The target is a GNAT superfamily N-acetyltransferase from Actinoplanes.

Target sequence: MEDLIQGGYVLTADPQRVDFTRVHRWLAEESYWAVGRSHDLVARSIDGSLPYSIFAGAEQVGFARAVTDGATFAWICDVFIDGTHRGRGLGKWLIDSILADLSERGVQRFLLATRDAQEVYRRSGFAELEGAHRFMEIDRRPTGNPILGRA

Starting minibinder sequence: NPDSVDQPNTPEMRAYLREVLPLLREDVVAAEAAGDEAWYNEAVFLRIFVESVLRNPRYIVTARFRARIARHLEERRRRQ

Modelled complex:
């Protein structure tokens, strides 16, 4: 995907432009879903996915990544817009650009999970998942619960 | 533009990266011990990508990534 320009912002899919210090801080310290994620884990997740970045000049102000085989589906995650740049449509632009890029490659199914931004993603064409009961998981992430009760 | 041309993962590229990798690993350890966050973050990021390239002979190495490594190594020299 070639870089996109809109309203003084640049959107790029070049993984070599990722400001790792800033993205790690956003995910590990400022997000609700990735608190405490290690540097190794964040770097490995970027390496194993398609990162997308928004810049205002030299400053990265937005990030997202798509976990995909480039063919059958994509999981869009770790979407973050710097707080001082919110309310300007950057989140929608980021999502729409990812959808366009991957659709051009032939990807026809896109998934994401959000705590409270359903309406934002609905405007980009997402709908609540029908047949959610068909999805099963094994979740081995630490729960953060400090104490297991005694029997 | 030659600066934007990706390059294959050639034997010469792999030999170079094998020389770079131990330096990045050293930098990760030293930066963590010193509390140098910016240096630590860059060393970790580069280490992970270099390891990935060495594991996968088909991994494309971008001109920008090579320049990012070179910049790190130059700064490493200035710190010594």
């Amino acid at each position: 995907m070639e870089d996109l320009i809109q309203g003084g912002y640049v959107l790029t899919a070049d993984p070599q432009r990722v400001d790792f210090t800033r993205v790690h801080r956003w995910l590990a310290e400022e997000s609700y879903w990735a608190v405490g994620r290690s540097h190794d884990l964040v770097a490995r997740s970027i390496d194993g996915s398609l990162p997308y970045s928004i810049f205002a000049g030299a400053e990265q102000v937005g990030f997202a990544r798509a976990v995909t085989d480039g063919a059958t589906f994509a999981w869009i995650c770790d979407v973050f817009i710097d707080g001082t740049h919110r309310g300007r449509g950057l989140g929608k632009w980021l999502i729409d650009s990812i959808l366009a890029d991957l659709s051009e490659r032939g990807v026809q199914r896109f998934l994401l999970a959000t705590r409270d931004a359903q309406e934002v993603y609905r405007r980009s064409g997402f709908a609540e998942l029908e047949g959610a009961h068909r999805f099963m998981e094994i979740d081995r992430r630490p729960t953060g619960n400090p104490i297991l009760g005694r029997a | 533009n030659p600066d934007s041309v990706d390059q294959p993962n050639t034997p010469e590229m792999r030999a170079y990266l094998r020389e770079v990798l131990p330096l990045l690993r050293e930098d990760v350890v030293a930066a963590e011990a010193a509390g140098d966050e910016a240096w630590y973050n860059e060393a970790v990021f580069l280490r992970i990508f270099v390891e990935s390239v060495l594991r996968n002979p088909r991994y494309i190495v971008t001109a920008r990534f090579r320049a990012r490594i070179a910049r790190h190594l130059e700064e490493r020299r200035r710190r010594q």

All structures and binding outcomes here are in silico predictions, not measurements.

## Candidate 1: position 48

The predictions suggest that mutating binder Ile48 to Gln, in helix 2, leaves affinity lower than in the starting design. Neither sequence can be placed reliably on the target, so no contact explains why the polar amide fares worse than the hydrophobic side chain. The starting design remains the current lead.

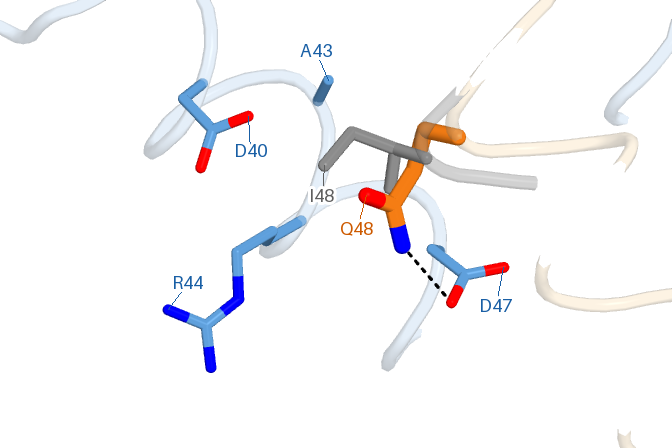
Binder Ile48 to Gln, with the old side chain in gray, the new one in orange, and target Asp40, Ala43, Arg44 and Asp47 in blue. Throughout, dashed lines are the polar contacts of just the one model drawn; the discussion ignores those that don't recur across predictions.

## Candidate 2: position 59

Against the current lead, the Tyr59 to Arg variant wins on predicted affinity. The binder now has a well-defined placement, in which this loop residue forms a salt bridge with target Asp47. Arginine supplies a positive charge that tyrosine lacks, which plausibly helps anchor the binder. The mutation is carried forward.

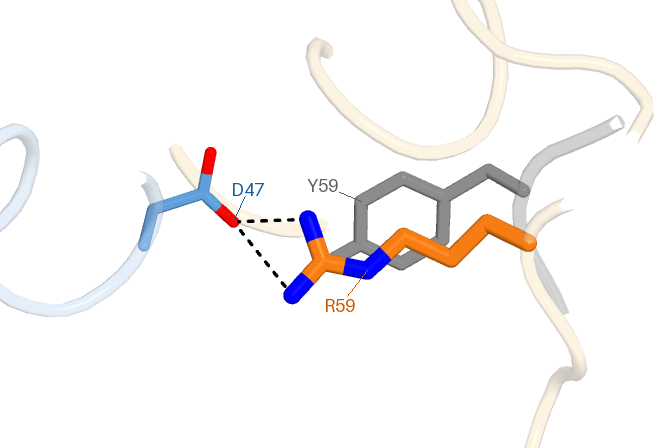
Binder Tyr59 to Arg, shown with target Asp47.

## Candidate 3: position 68

Arg68 to Val, compared with the current lead, is predicted to reduce affinity. From binder helix 3, the arginine hydrogen bonds to the backbone of target Gln16 and Val18. Valine's short side chain cannot make such bonds, which may be why the binder's placement becomes uncertain. Arg68 stays.

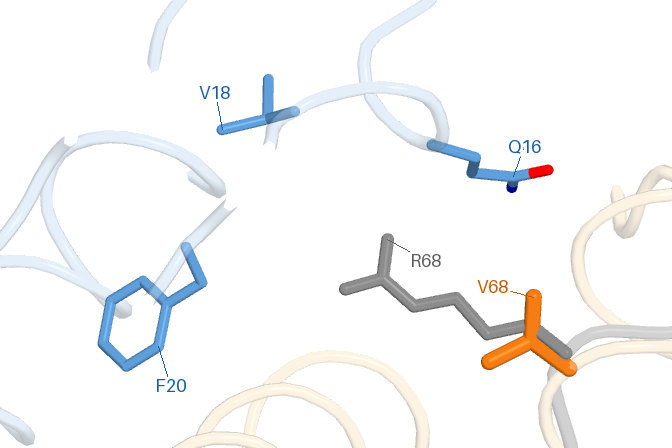
Binder Arg68 to Val, shown with target Gln16, Val18 and Phe20.

## Candidate 4: position 68

If you mutate binder Arg68 to Gln, predicted binding goes down. Glutamine can donate hydrogen bonds, yet the complex is again poorly defined. Together with valine, this suggests that engaging the target backbone here takes arginine's reach or charge as well as polarity. The current lead is unchanged.

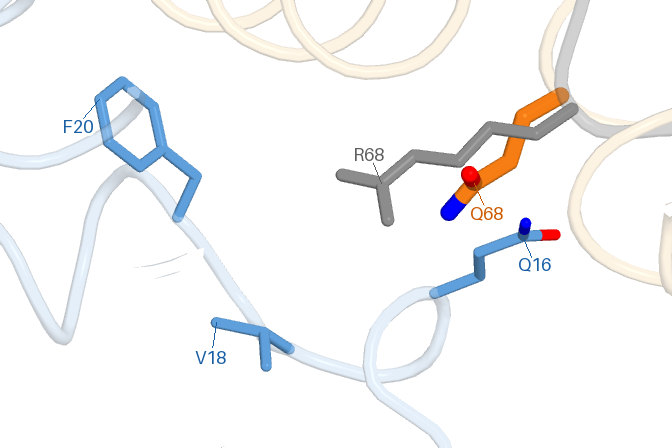
Binder Arg68 to Gln, shown with target Gln16, Val18 and Phe20.

## Candidate 5: position 65

It would seem that Phe65 to Leu, in binder helix 3, leaves predicted affinity far higher. Both side chains rest against target Gln16, so the differences lie elsewhere: binder Phe49 gains contact with target Pro15, and binder Glu37 no longer sits near the like charge of target Glu29. The smaller leucine may let the surfaces fit together better. This candidate becomes the current lead.

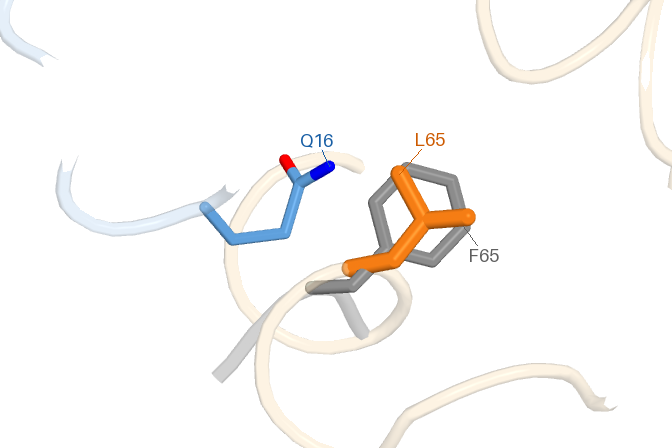
Binder Phe65 to Leu, shown with target Gln16.

## Candidate 6: position 48

Against the current lead, the Ile48 to Lys variant loses heavily on predicted affinity. In the lead, the isoleucine nestles against target Ala43 and Arg44; with lysine, no dependable binding arrangement emerges. A positive charge is probably unwelcome in a packed spot beside an arginine, and the earlier glutamine result also fits a preference for a nonpolar side chain. Ile48 is retained.

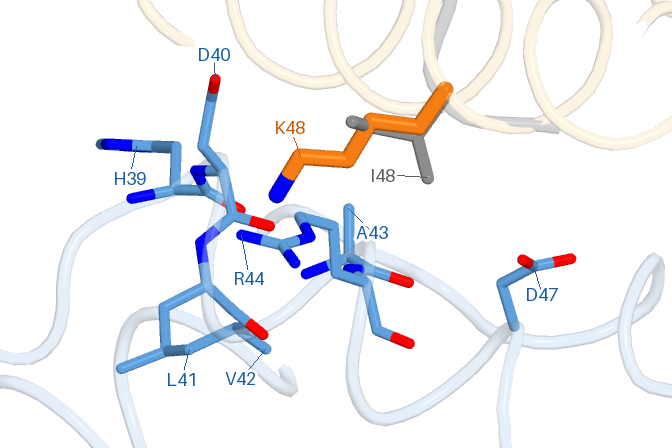
Binder Ile48 to Lys, overlaid on the current lead's pose, with target residues including Asp40, Ala43, Arg44 and Asp47.

## Candidate 7: position 38

Ala38 to Arg, in binder helix 2, is predicted to enhance affinity over the current lead. Alanine only grazes target Thr21, whereas arginine lies against it and forms a salt bridge with target Asp19. Binder Arg68 also gains packing against target Gln16. The longer side chain appears to exploit a charge that alanine cannot reach, and the mutation is kept.

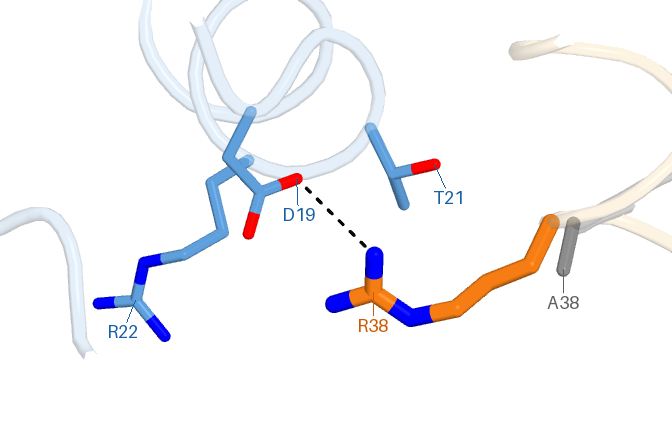
Binder Ala38 to Arg, shown with target Asp19, Thr21 and Arg22.

## Candidate 8: position 64

If you mutate Arg64 to Lys in binder helix 3, predicted binding stays about the same. Lysine preserves both the packing against target Asp14 and Gln16 and the salt bridge to Asp14, while binder Val44 picks up contact with target Phe20. Either long, positive side chain seems to serve. With no clear gain, the current lead keeps Arg64.

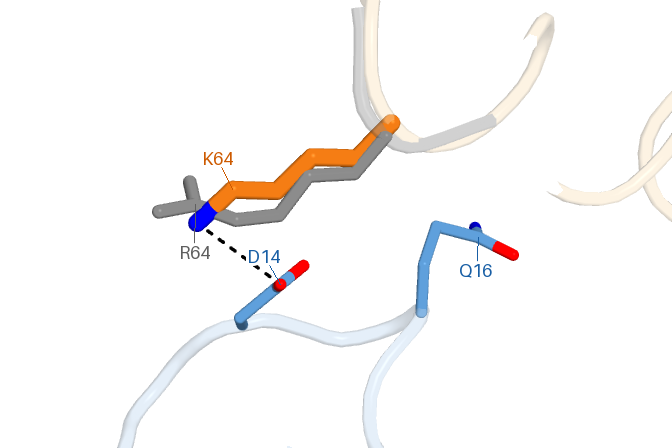
Binder Arg64 to Lys, shown with target Asp14 and Gln16.

## Candidate 9: position 45

The predictions suggest that Phe45 to His, in binder helix 2, leaves affinity far lower. Phenylalanine sits against a hydrophobic patch formed by target Val18, Phe20 and Ile46, and the histidine variant has no trustworthy placement. Histidine is also aromatic, but is probably too small and polar for this patch. Phe45 stays.

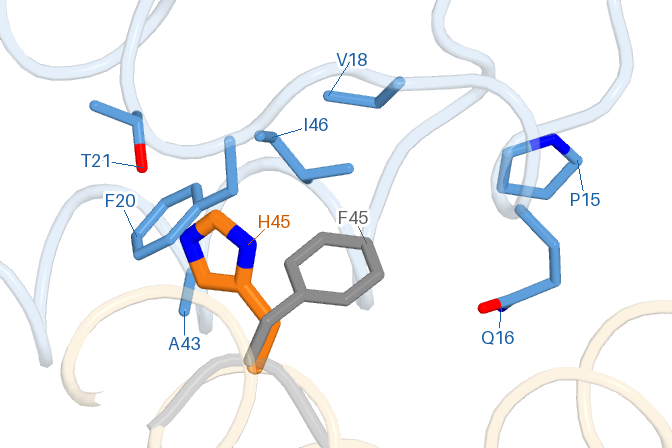
Binder Phe45 to His, overlaid on the current lead's pose, with target residues including Val18, Phe20 and Ile46.

## Candidate 10: position 49

Against the current lead, the Phe49 to Tyr variant loses by a wide margin on computed affinity. This helix 2 phenylalanine contacts target Pro15, Gln16, Ile46 and Asp47, of which tyrosine keeps only Gln16. Binder Phe45 also loses its packing with target Ile46, and binder Arg68 with target Gln16, although binder Arg64 now meets target Arg17. There may be no room for the added hydroxyl, forcing the neighbors to shift. The mutation is dropped.

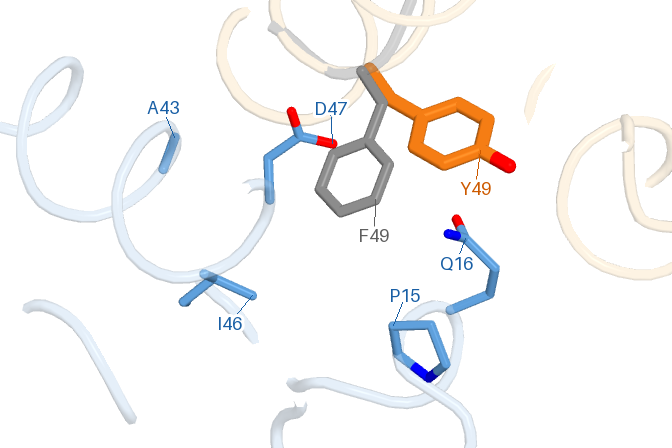
Binder Phe49 to Tyr, shown with target Pro15, Gln16, Ala43, Ile46 and Asp47.

## Candidate 11: position 40

Tyr40 to Asn, compared with the current lead, is predicted to reduce affinity sharply. The tyrosine, in binder helix 2, leans on target His39, while asparagine finds no lasting contact. Binder Arg64 trades packing against target Asp14 for target Arg17, and binder Arg68 loses packing against target Gln16. Asparagine is likely too short to replace the ring, and Tyr40 stays.

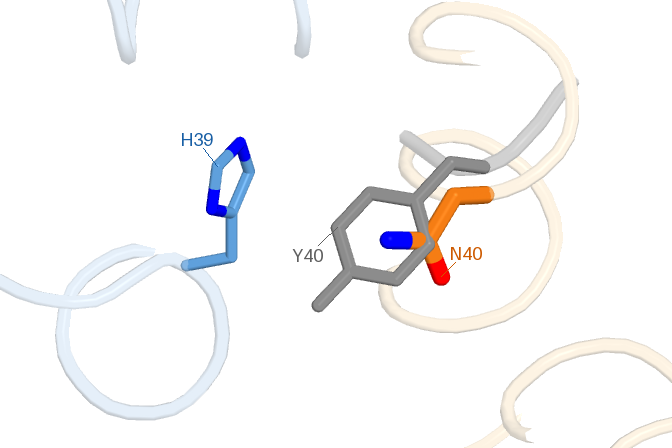
Binder Tyr40 to Asn, shown with target His39.

## Candidate 12: position 40

If you mutate binder Tyr40 to Phe, predicted binding more or less stays put. The ring still rests on target His39, and binder Val44 gains contact with target Phe20. Read alongside asparagine, this suggests that the ring matters here and the hydroxyl is dispensable. The current lead keeps its tyrosine.

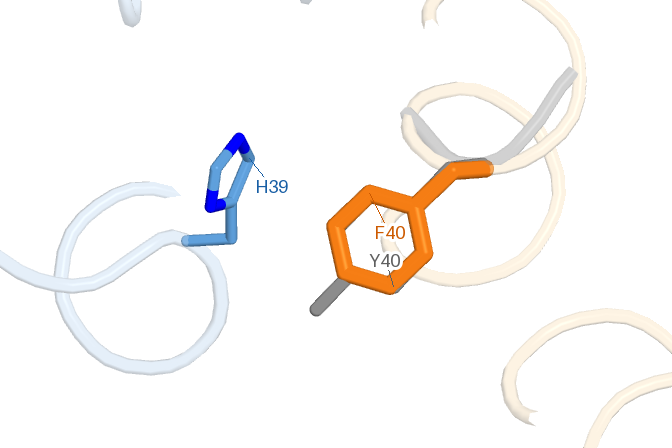
Binder Tyr40 to Phe, shown with target His39.

## Candidate 13: position 65

It would seem that Leu65 to Phe, which restores the binder's starting residue, leaves predicted affinity far lower. Contact with target Gln16 persists at this position, but binder Phe49 loses target Pro15 and Ile46, and binder Arg68 no longer packs against target Gln16. This mirrors candidate 5 and supports the idea that extra bulk here disturbs the neighbors. Leu65 is retained.

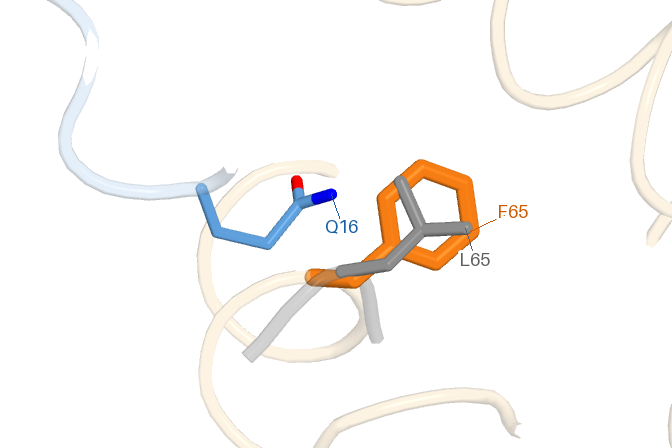
Binder Leu65 to Phe, shown with target Gln16.

## Candidate 14: position 47

Against the current lead, the Arg47 to Asn variant loses on predicted affinity. The arginine, in binder helix 2, forms a salt bridge with target Asp40, whereas the shorter, neutral asparagine has no consistent partner. Binder Val44 gains contact with target Phe20, and binder Arg68 loses packing against target Gln16. The missing charge pair is the likeliest cause, and Arg47 stays.

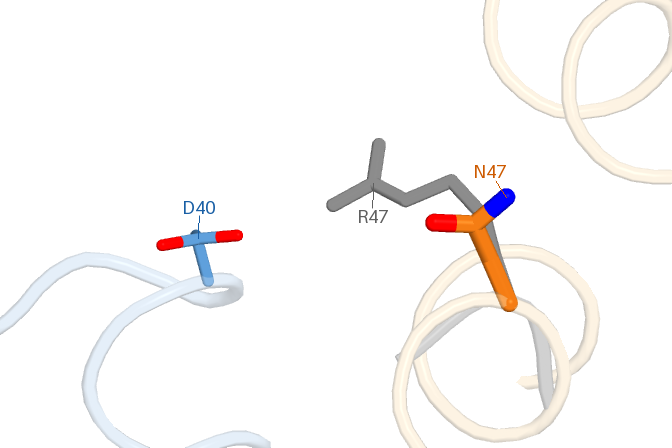
Binder Arg47 to Asn, shown with target Asp40.

## Candidate 15: position 41

Asn41 to Gly, in binder helix 2, is predicted to enhance affinity over the current lead. Asparagine presses against target Phe20 and Thr21 and hydrogen bonds to target Thr21 and His39; glycine merely brushes these residues. Binder Glu37 also comes near the like charge of target Glu29 again.

These contacts do not explain the gain, and glycine usually destabilizes a helix. One possibility is that removing the side chain relieves crowding. This candidate becomes the current lead.

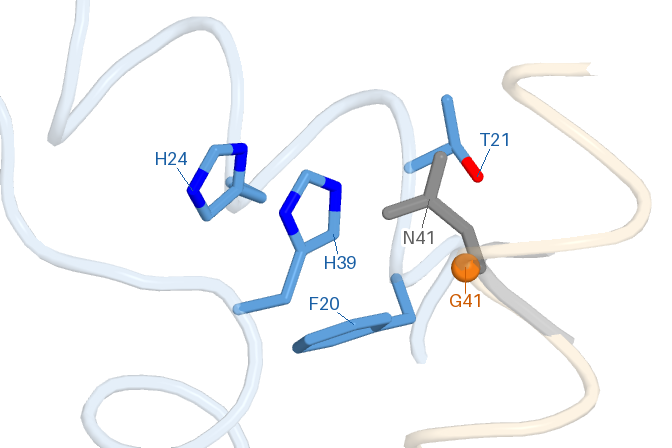
Binder Asn41 to Gly, shown with target Phe20, Thr21, His24 and His39.

## Candidate 16: position 44

If you mutate Val44 to Arg in binder helix 2, predicted binding falls steeply. Valine sits against target His39, and with arginine the binder's position on the target becomes unclear. A long, charged side chain probably cannot fit the space that the compact valine fills. Val44 stays.

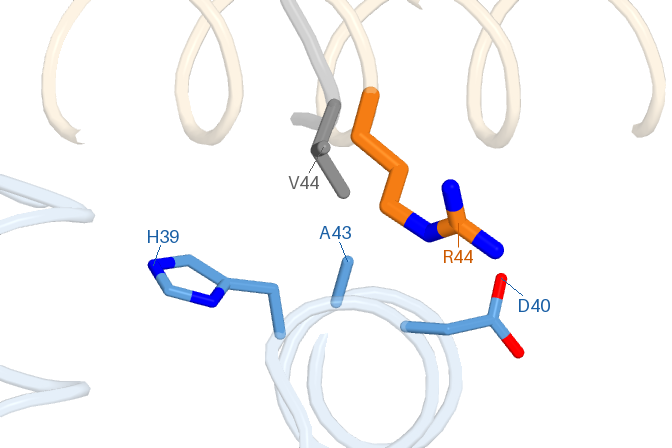
Binder Val44 to Arg, shown with target His39, Asp40 and Ala43.

## The final lead

Candidate 15 is the best design overall and is predicted to bind far better than the start. It carries Ala38 to Arg, Asn41 to Gly, Tyr59 to Arg and Phe65 to Leu.

Final sequence: NPDSVDQPNTPEMRAYLREVLPLLREDVVAAEAAGDERWYGEAVFLRIFVESVLRNPRRIVTARLRARIARHLEERRRRQ

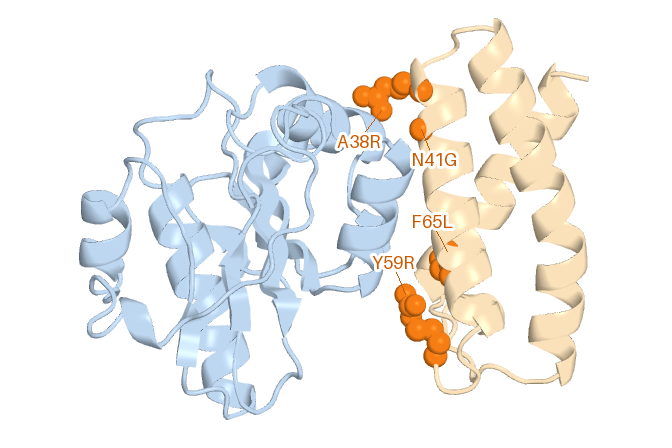
The final complex, with the target in pale blue, the binder in pale orange, and side chains that differ from the start as orange spheres.

## What this target wants

The predictions favor a hydrophobic face on binder helix 2. Phe45 covers target Phe20 and Ile46, Phe49 meets target Pro15, Ile46 and Asp47, and Ile48 lies against target Ala43, Arg44 and Asp47. Target His39 is served by the binder's compact Val44 and an aromatic ring, Tyr or Phe, at position 40.

Around this face, they favor positive side chains that reach the target's aspartates: binder Arg38 to target Asp19, Arg47 to target Asp40, Arg59 to target Asp47, and Arg or Lys at 64 to target Asp14. Arginine is also preferred at binder position 68, where it bonds to the target backbone. Binder Glu37 pairs with target Arg25 and binder Ser52 hydrogen bonds to target Asp47, though no candidate tests either.

Smaller side chains are favored at binder positions 65, where Leu outranks Phe, and 41, where Gly outranks Asn despite the lost hydrogen bonds. The predictions argue against polar or charged replacements at binder positions 44, 45 and 48, a hydroxyl on the ring at 49, loss of the ring at 40, and shorter, neutral residues at 47 and 68.